The target was a bacterial SIS domain-containing protein.

Target sequence: MLKIQMNKELLWIKKSIEQRNQLCRDFFQQEAFRLAQMSQKIAERFLDGAKILAFGKGQAVTDAQHIAVEFVHPVIVGKRALPALDISVDFTHWLKVLCSSKDIVFGFSPLEEDSAVKEALQWAYSRGAMTFSLPGKDGSYALCSPTTDPWVFQEIVEMLYHMLWETVHLFF

Starting binder sequence: MSREEFEDIISLLDKLIEKGDNEAFIFLLRYAYRKANAGGFSEEQHKELRDVLYEFIAVNEAKQ

Here is the predicted structure of the unmutated complex.
Amino acid sequence: MLKIQMNKELLWIKKSIEQRNQLCRDFFQQEAFRLAQMSQKIAERFLDGAKILAFGKGQAVTDAQHIAVEFVHPVIVGKRALPALDISVDFTHWLKVLCSSKDIVFGFSPLEEDSAVKEALQWAYSRGAMTFSLPGKDGSYALCSPTTDPWVFQEIVEMLYHMLWETVHLFF
Amino acid sequence: MSREEFEDIISLLDKLIEKGDNEAFIFLLRYAYRKANAGGFSEEQHKELRDVLYEFIAVNEAKQ
């Protein structure tokens, strides 16, 4: 009778879960302060009449859609809707038409910063907008990816803008 | 949540600021926000959470 042995797949799964949890803990330990500072500045811009403009490339388009819905459609009673738009379809054109110097701009790339996204964020930043490079190296907030796994990276980015939404609302 | 439970959470948030446990701080703040909102978020509770977030920012800015 063949003995069934614990296989490499089970060990890999357990190790992957542990690594994801630890990466998440380390990331937010490192970034919580900067994110809190950004949430205060975002709230100040909203009080000055700002809007969020969000765009992404490839699979990261879904992050632009999600952050816009999160801000516009609050499910919690007593929370104001905050102006946000996903402009991923033709974002270069829409950014030039819609972006004001008070606005808050989010650029999403899957794992490495897309060159068109980077160029658009640099343009918005030069116009005075508050910019989020997710990921990237420049702007008001730039995230160096803490992982080479694009799905884990996208999960971290989602937790990031969920926390931003919650902390932004504390300032109103 | 009860006022007593909320005050315990505020006390714990203050301790996490002192310890520099930033990951635990931000996740507990998120938990408190969501739980208070689900139970009918009072203006007082909202201000208390905002004030602790301000303190978190101020303490960490001072460490620069």

Nothing was tested at the bench; all structures and changes in binding are predictions.

The first mutant combined E23F and R30V in the binder's second helix. Glu23 had rested against target Arg25, Phe28 and Gln29, while Arg30 touched target Met163 and formed a salt bridge with Glu166. In the model, the pair seemed to help binding. Phe23 additionally reached target Cys24, and Val30 still touched Glu166. Added nonpolar contact may have outweighed the lost salt bridge, though neither substitution was tried alone. This became the parent sequence.

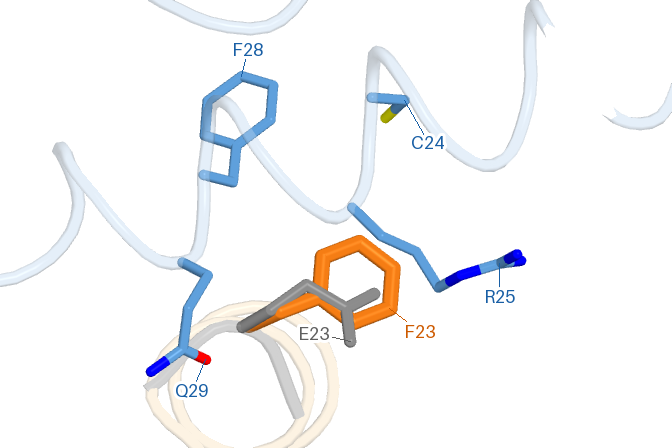
E23F beside target Cys24, Arg25, Phe28 and Gln29, with the old side chain gray, the new one orange and target residues blue. Throughout, dashed lines are the polar contacts of just the one model drawn; the text follows the consensus of the predictions, so the two can differ.

Y33W and R34Q altered the same helix, where Tyr33 met target Lys79, Glu166 and Leu170, and Arg34 paired with Glu166. Following these substitutions, predicted binding was essentially unaltered. Trp33 spread onto target Ile76, Trp165 and His169, and Gln34 hydrogen-bonded to Glu166, perhaps offsetting the lost charge pair. Neither was kept.

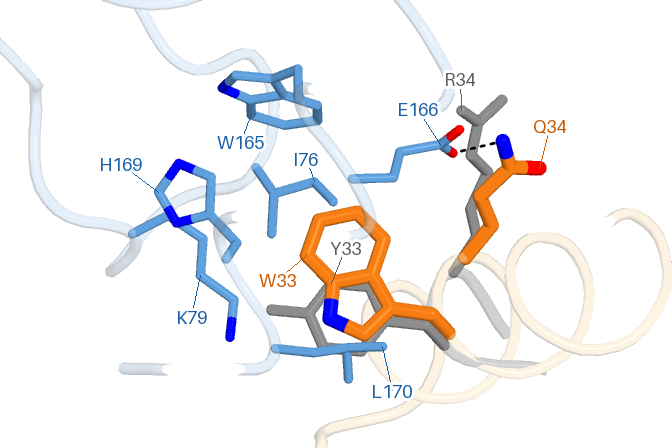
Y33W and R34Q near target Ile76, Lys79, Trp165, Glu166, His169 and Leu170.

I26M and L49V replaced an isoleucine touching target Ala32 and Met163 and a third-helix leucine touching target Leu170. This mutant's predicted affinity sank below the parent's. Both new residues kept those partners, but binder His46 lost its hydrogen bond to the backbone of target His169. The shorter valine may have loosened that corner.

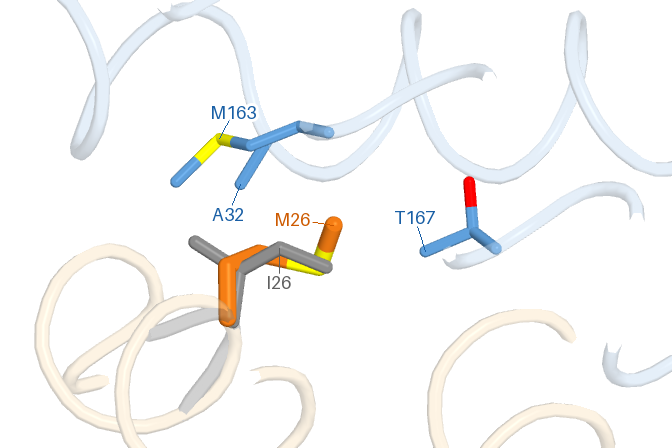
I26M near target Ala32, Met163 and Thr167.

F23H, F27L, R50H and L53F came together. Binder Phe23 and Phe27 had shared target Phe28; Arg50 and Leu53 lay against target Leu170 and Phe171, with Arg53's neighbor region extending to Thr167 through the leucine. The mutant was predicted to be a far worse binder than the parent. It could not be placed reliably, possibly because both hydrophobic patches were disturbed at once.

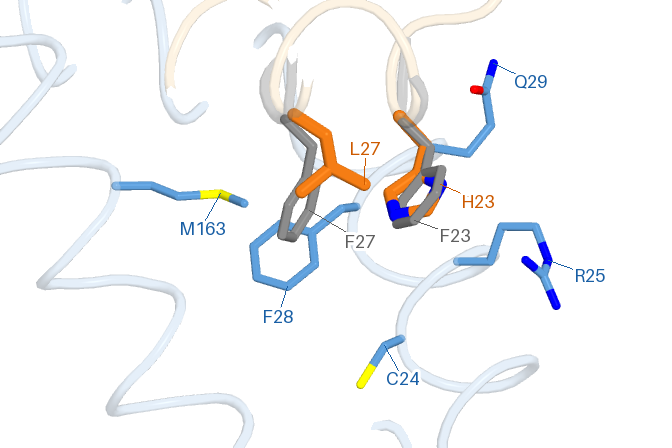
F23H and F27L near target Cys24, Arg25, Phe28, Gln29 and Met163.

F27N and N37G removed the ring contacting target Phe28 and Met163 and the amide contacting target Ile76. The computed outcome was a loss of binding. Asn27 only grazed Met163 and Gly37 hardly reached Ile76. Smaller side chains probably left these surfaces uncovered, and glycine may have weakened the helix.

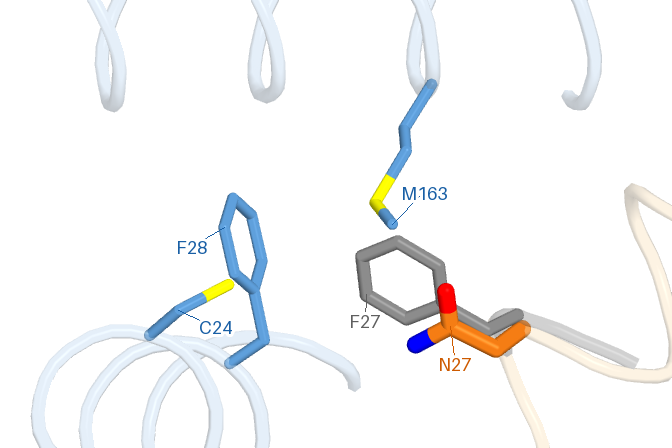
F27N near target Cys24, Phe28 and Met163.

F23D and I26T changed the phenylalanine spanning target Cys24, Arg25, Phe28 and Gln29 and the isoleucine bridging target Ala32 and Met163. The model suggested much lower affinity than before. Asp23 lost Cys24 and Thr26 lost Ala32; short, polar side chains presumably suited this greasy patch poorly.

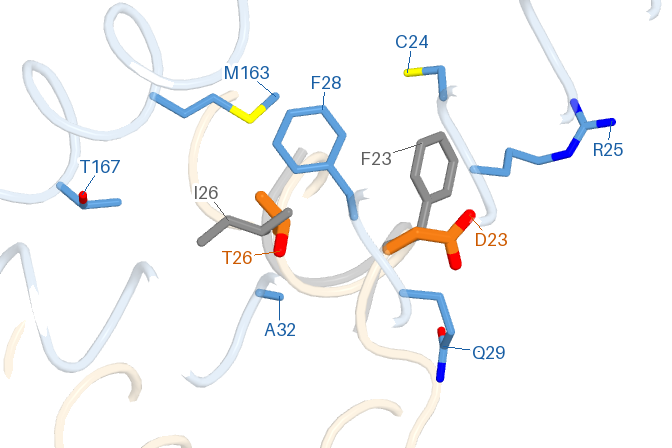
F23D and I26T near target Cys24, Arg25, Phe28, Gln29, Ala32 and Met163.

The next mutant carried G20A, D21R, R34L and F56Y. Loop residues Gly20 and Asp21 had, respectively, made a backbone hydrogen bond to and brushed target Gln29. Arg34 paired with target Glu166, and Phe56 covered target Ala32, Phe33 and Ala36. The set seemed to hurt modelled binding badly. The binder adopted another pose, with Tyr56 hydrogen-bonded to target Asp90 and Trp94 and the other new residues making no consistent contact. The hydroxyl may have fitted the original nonpolar site poorly, but any of the four could have contributed.

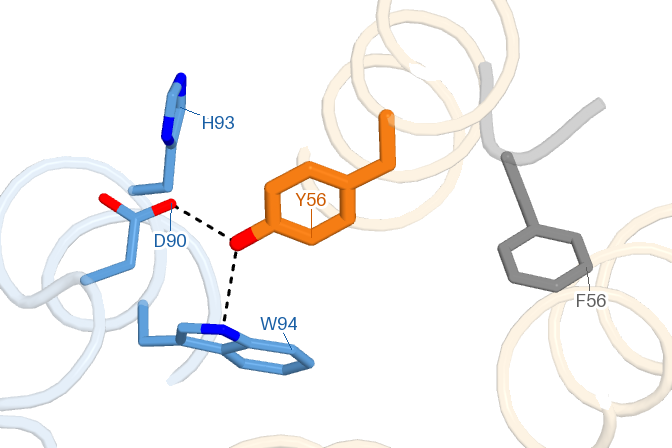
F56Y with target Asp90, His93 and Trp94, the two models superimposed.

R34G and L53R replaced the arginine paired with target Glu166 and the leucine nestled against target Thr167, Leu170 and Phe171. Following them, predicted binding was sharply reduced, with no dependable pose. Burying a charge at binder position 53 was probably costly, as may have been a mid-helix glycine.

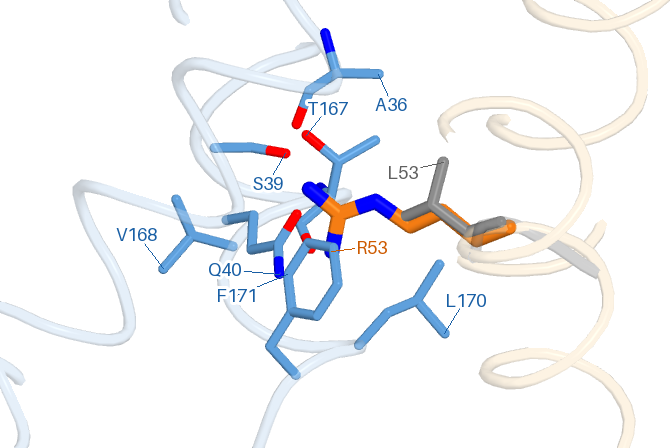
L53R, superimposed on the parent's pose, near target Ala36, Thr167, Leu170 and Phe171.

Y33W and R34Q, at the binder positions facing target Glu166, returned alongside A24T and A36V, whose original alanines made no steady target contact. Predicted affinity rose above the parent's. Trp33 lay against target Lys79, Glu166, His169 and Leu170 and hydrogen-bonded to the Glu166 backbone, while Gln34 again bonded to that glutamate. Binder Ile26 gained target Leu35, and Val30 gained Met163. Since Y33W and R34Q alone had been neutral, Thr24 or Val36 probably contributed indirectly, perhaps by adjusting the helix. All four entered the parent sequence.

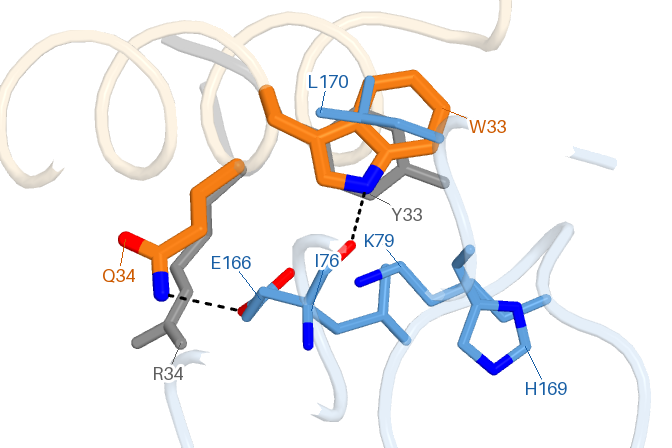
Y33W and R34Q near target Ile76, Lys79, Glu166, His169 and Leu170.

D21N, F23Y, W33K and E61M followed. Asp21 had skimmed target Gln29, Phe23 and Trp33 occupied the sites just described, and Glu61 touched target Phe33 and hydrogen-bonded to Gln37. The mutant was modelled as about as good a binder as the parent. Tyr23 lost target Cys24 and Met61 lost the hydrogen bond, but Lys33 formed a salt bridge with target Glu166, possibly compensating. The parent was retained.

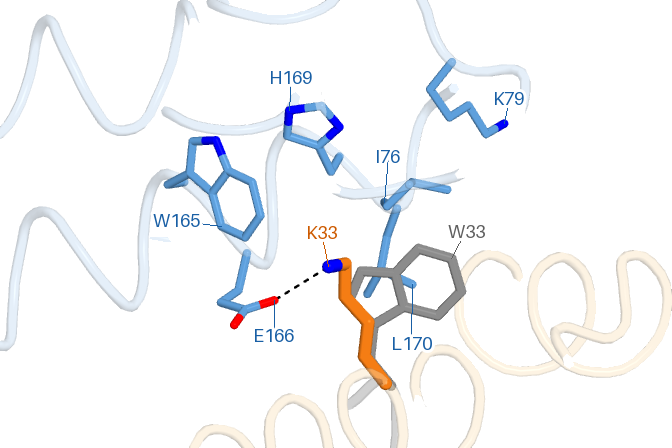
W33K near target Lys79, Glu166, His169 and Leu170.

F56L and E61M changed two third-helix residues that both touched target Phe33. The predicted outcome was a large loss, and no convincing complex emerged. Because E61M had been tolerated in the preceding mutant, suspicion fell on Leu56, which probably could not cover target Ala32, Phe33 and Ala36 as the ring had.

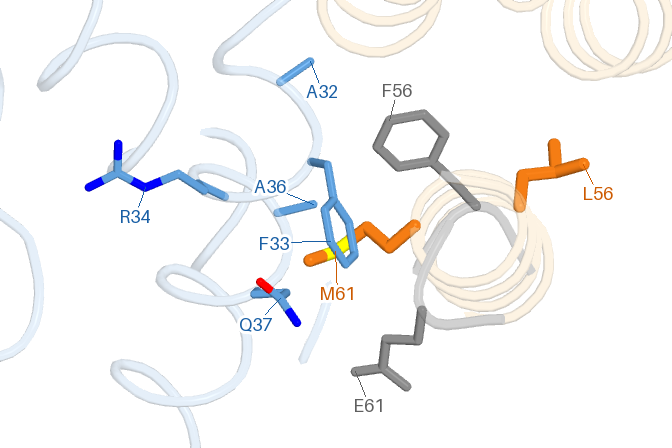
F56L and E61M, superimposed on the parent's pose, near target Ala32, Phe33, Ala36 and Gln37.

D21N and L53E altered the aspartate at the edge of target Gln29 and the leucine against target Leu170 and Phe171. The model put affinity far lower than before and found no settled pose. D21N had been tolerated earlier, making Glu53 the likelier cause; this hydrophobic spot apparently accepted neither charge.

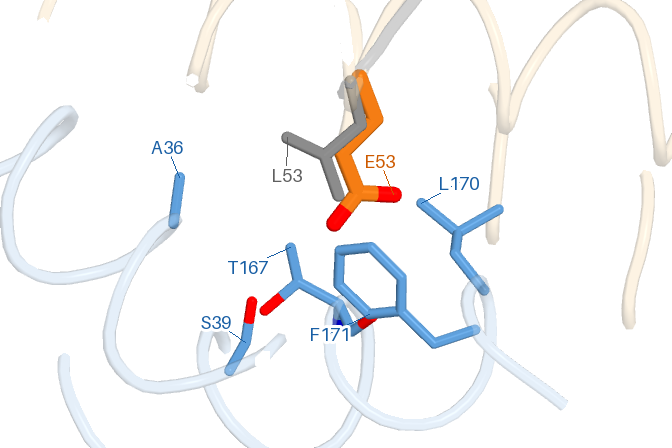
L53E, superimposed on the parent's pose, near target Ala36, Thr167, Leu170 and Phe171.

N22M, R50Y, I57N and Q64M were combined. Asn22 had contacted target Gln29, Arg50 hydrogen-bonded to the backbone of target Leu170, Ile57 met target Ala36 and Gln40, and Gln64 touched target Phe33. Together they seemed very harmful to predicted binding, leaving the placement uncertain. Losing the arginine's bond or the isoleucine's nonpolar bulk was a plausible cause.

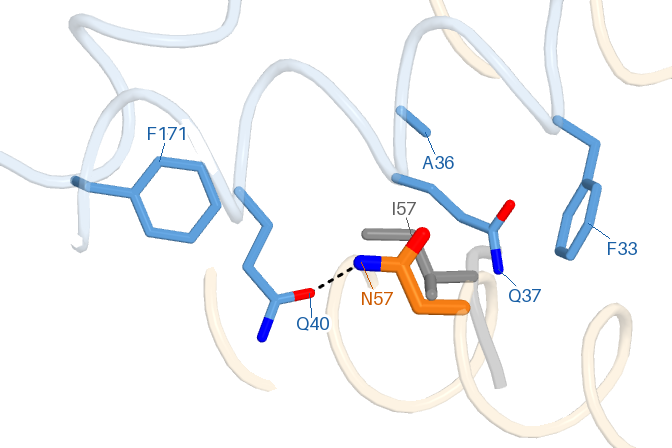
I57N near target Phe33, Ala36, Gln37, Gln40 and Phe171.

F27E and N60H replaced the ring against target Phe28 and Met163 and an asparagine beside target Phe33. Following this pair, computed binding was greatly reduced. His60 kept its partner, but Glu27 made no lasting contact, and binder Ile26 and Val30 lost target Leu35 and Met163, respectively. As with F27N, a polar residue seemed a poor replacement for the ring.

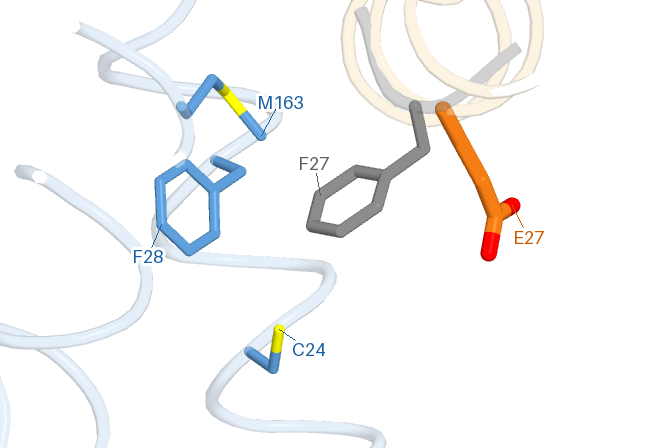
F27E near target Cys24, Phe28 and Met163.

In the mutant with L29E, Q34E, R50A and Y54T, the original Leu29, Arg50 and Tyr54 had surrounded target Leu170 and Phe171, and Gln34 had bonded to target Glu166. Its predicted affinity fell far below the parent's, without a trustworthy pose. It probably stripped cover from that hydrophobic pair while bringing repelling negative charge toward Glu166.

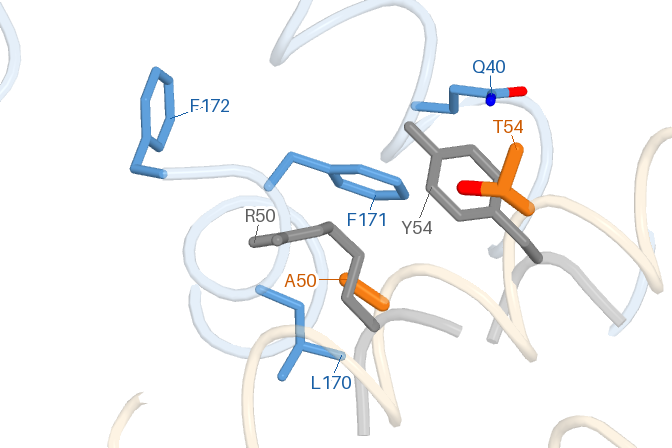
R50A and Y54T near target Gln40, Leu170, Phe171 and Phe172.

F6L, in the binder's first helix, and F41Y, in a loop, changed residues with no steady target contact. This mutant was predicted to be a better binder than the parent. Neither new residue engaged the target, and binder Leu49 lost target Leu170, so the contacts did not explain the gain. Both were carried forward.

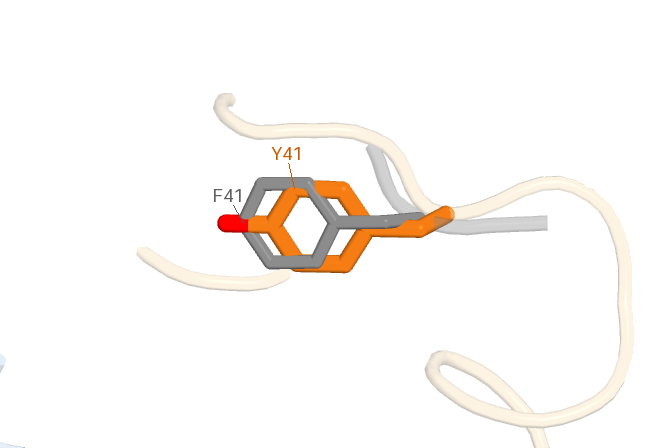
F41Y, with no target residue close enough to be drawn.

W33Y and Q34R restored the starting residues in place of the tryptophan and glutamine bonded to target Glu166. The predicted outcome was no real change. Tyr33 hydrogen-bonded to target Lys79 and the His169 backbone, and Arg34 regained its salt bridge. The two pairings again looked interchangeable, and the parent stayed.

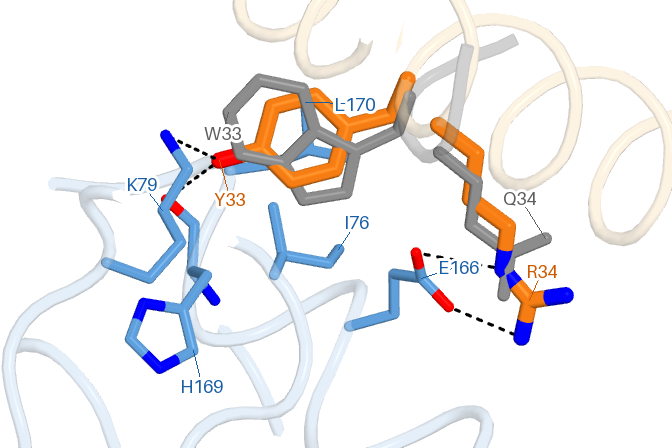
W33Y and Q34R near target Ile76, Lys79, Glu166, His169 and Leu170.

N22L and I26M changed the asparagine against target Gln29 and the isoleucine touching target Ala32, Leu35 and Met163. The model left affinity about where it was. Leu22 preserved the backbone hydrogen bond to Gln29, which needed no particular side chain, and Met26 lost only Leu35. This tolerance hinted that L49V had caused the earlier loss with I26M. Neither substitution was kept.

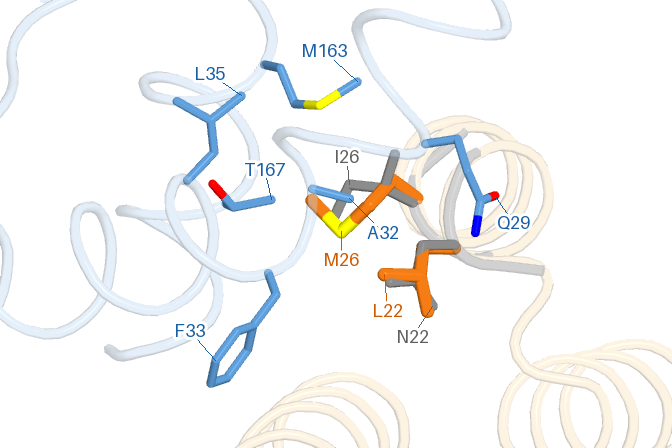
I26M and N22L near target Gln29, Ala32, Leu35 and Met163.

The best design therefore carried F6L, E23F, A24T, R30V, Y33W, R34Q, A36V and F41Y. It had a confidently modelled interface and was predicted to bind far better than the starting design.

Final sequence: MSREELEDIISLLDKLIEKGDNFTFIFLLVYAWQKVNAGGYSEEQHKELRDVLYEFIAVNEAKQ

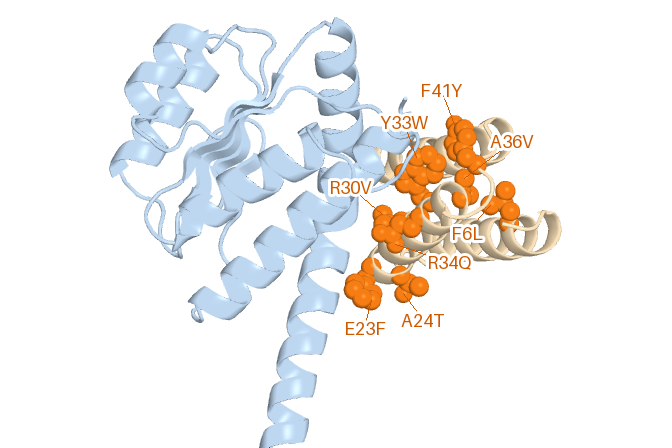
The final complex, with the target pale blue, the binder pale orange and side chains differing from the start as orange spheres.

The predictions favored a largely hydrophobic face across the binder's second and third helices. That meant an aromatic ring at binder position 23, phenylalanine at 27 and isoleucine or methionine at 26, covering target Phe28, Ala32 and Met163. It also meant keeping Phe56 and Ile57 over the target's Ala32, Phe33 and Ala36 patch, and Leu53 against target Leu170 and Phe171, flanked by binder Leu29, Tyr54 and the hydrogen-bonding Arg50. Near target Glu166 there was more freedom: tryptophan, tyrosine or lysine served at binder position 33, and glutamine or arginine at 34. Although these preferences came from combined substitutions, the predictions argued against short polar residues at binder positions 23, 26 and 27, charge at 53, departures from phenylalanine at 56, and glycine within the second helix.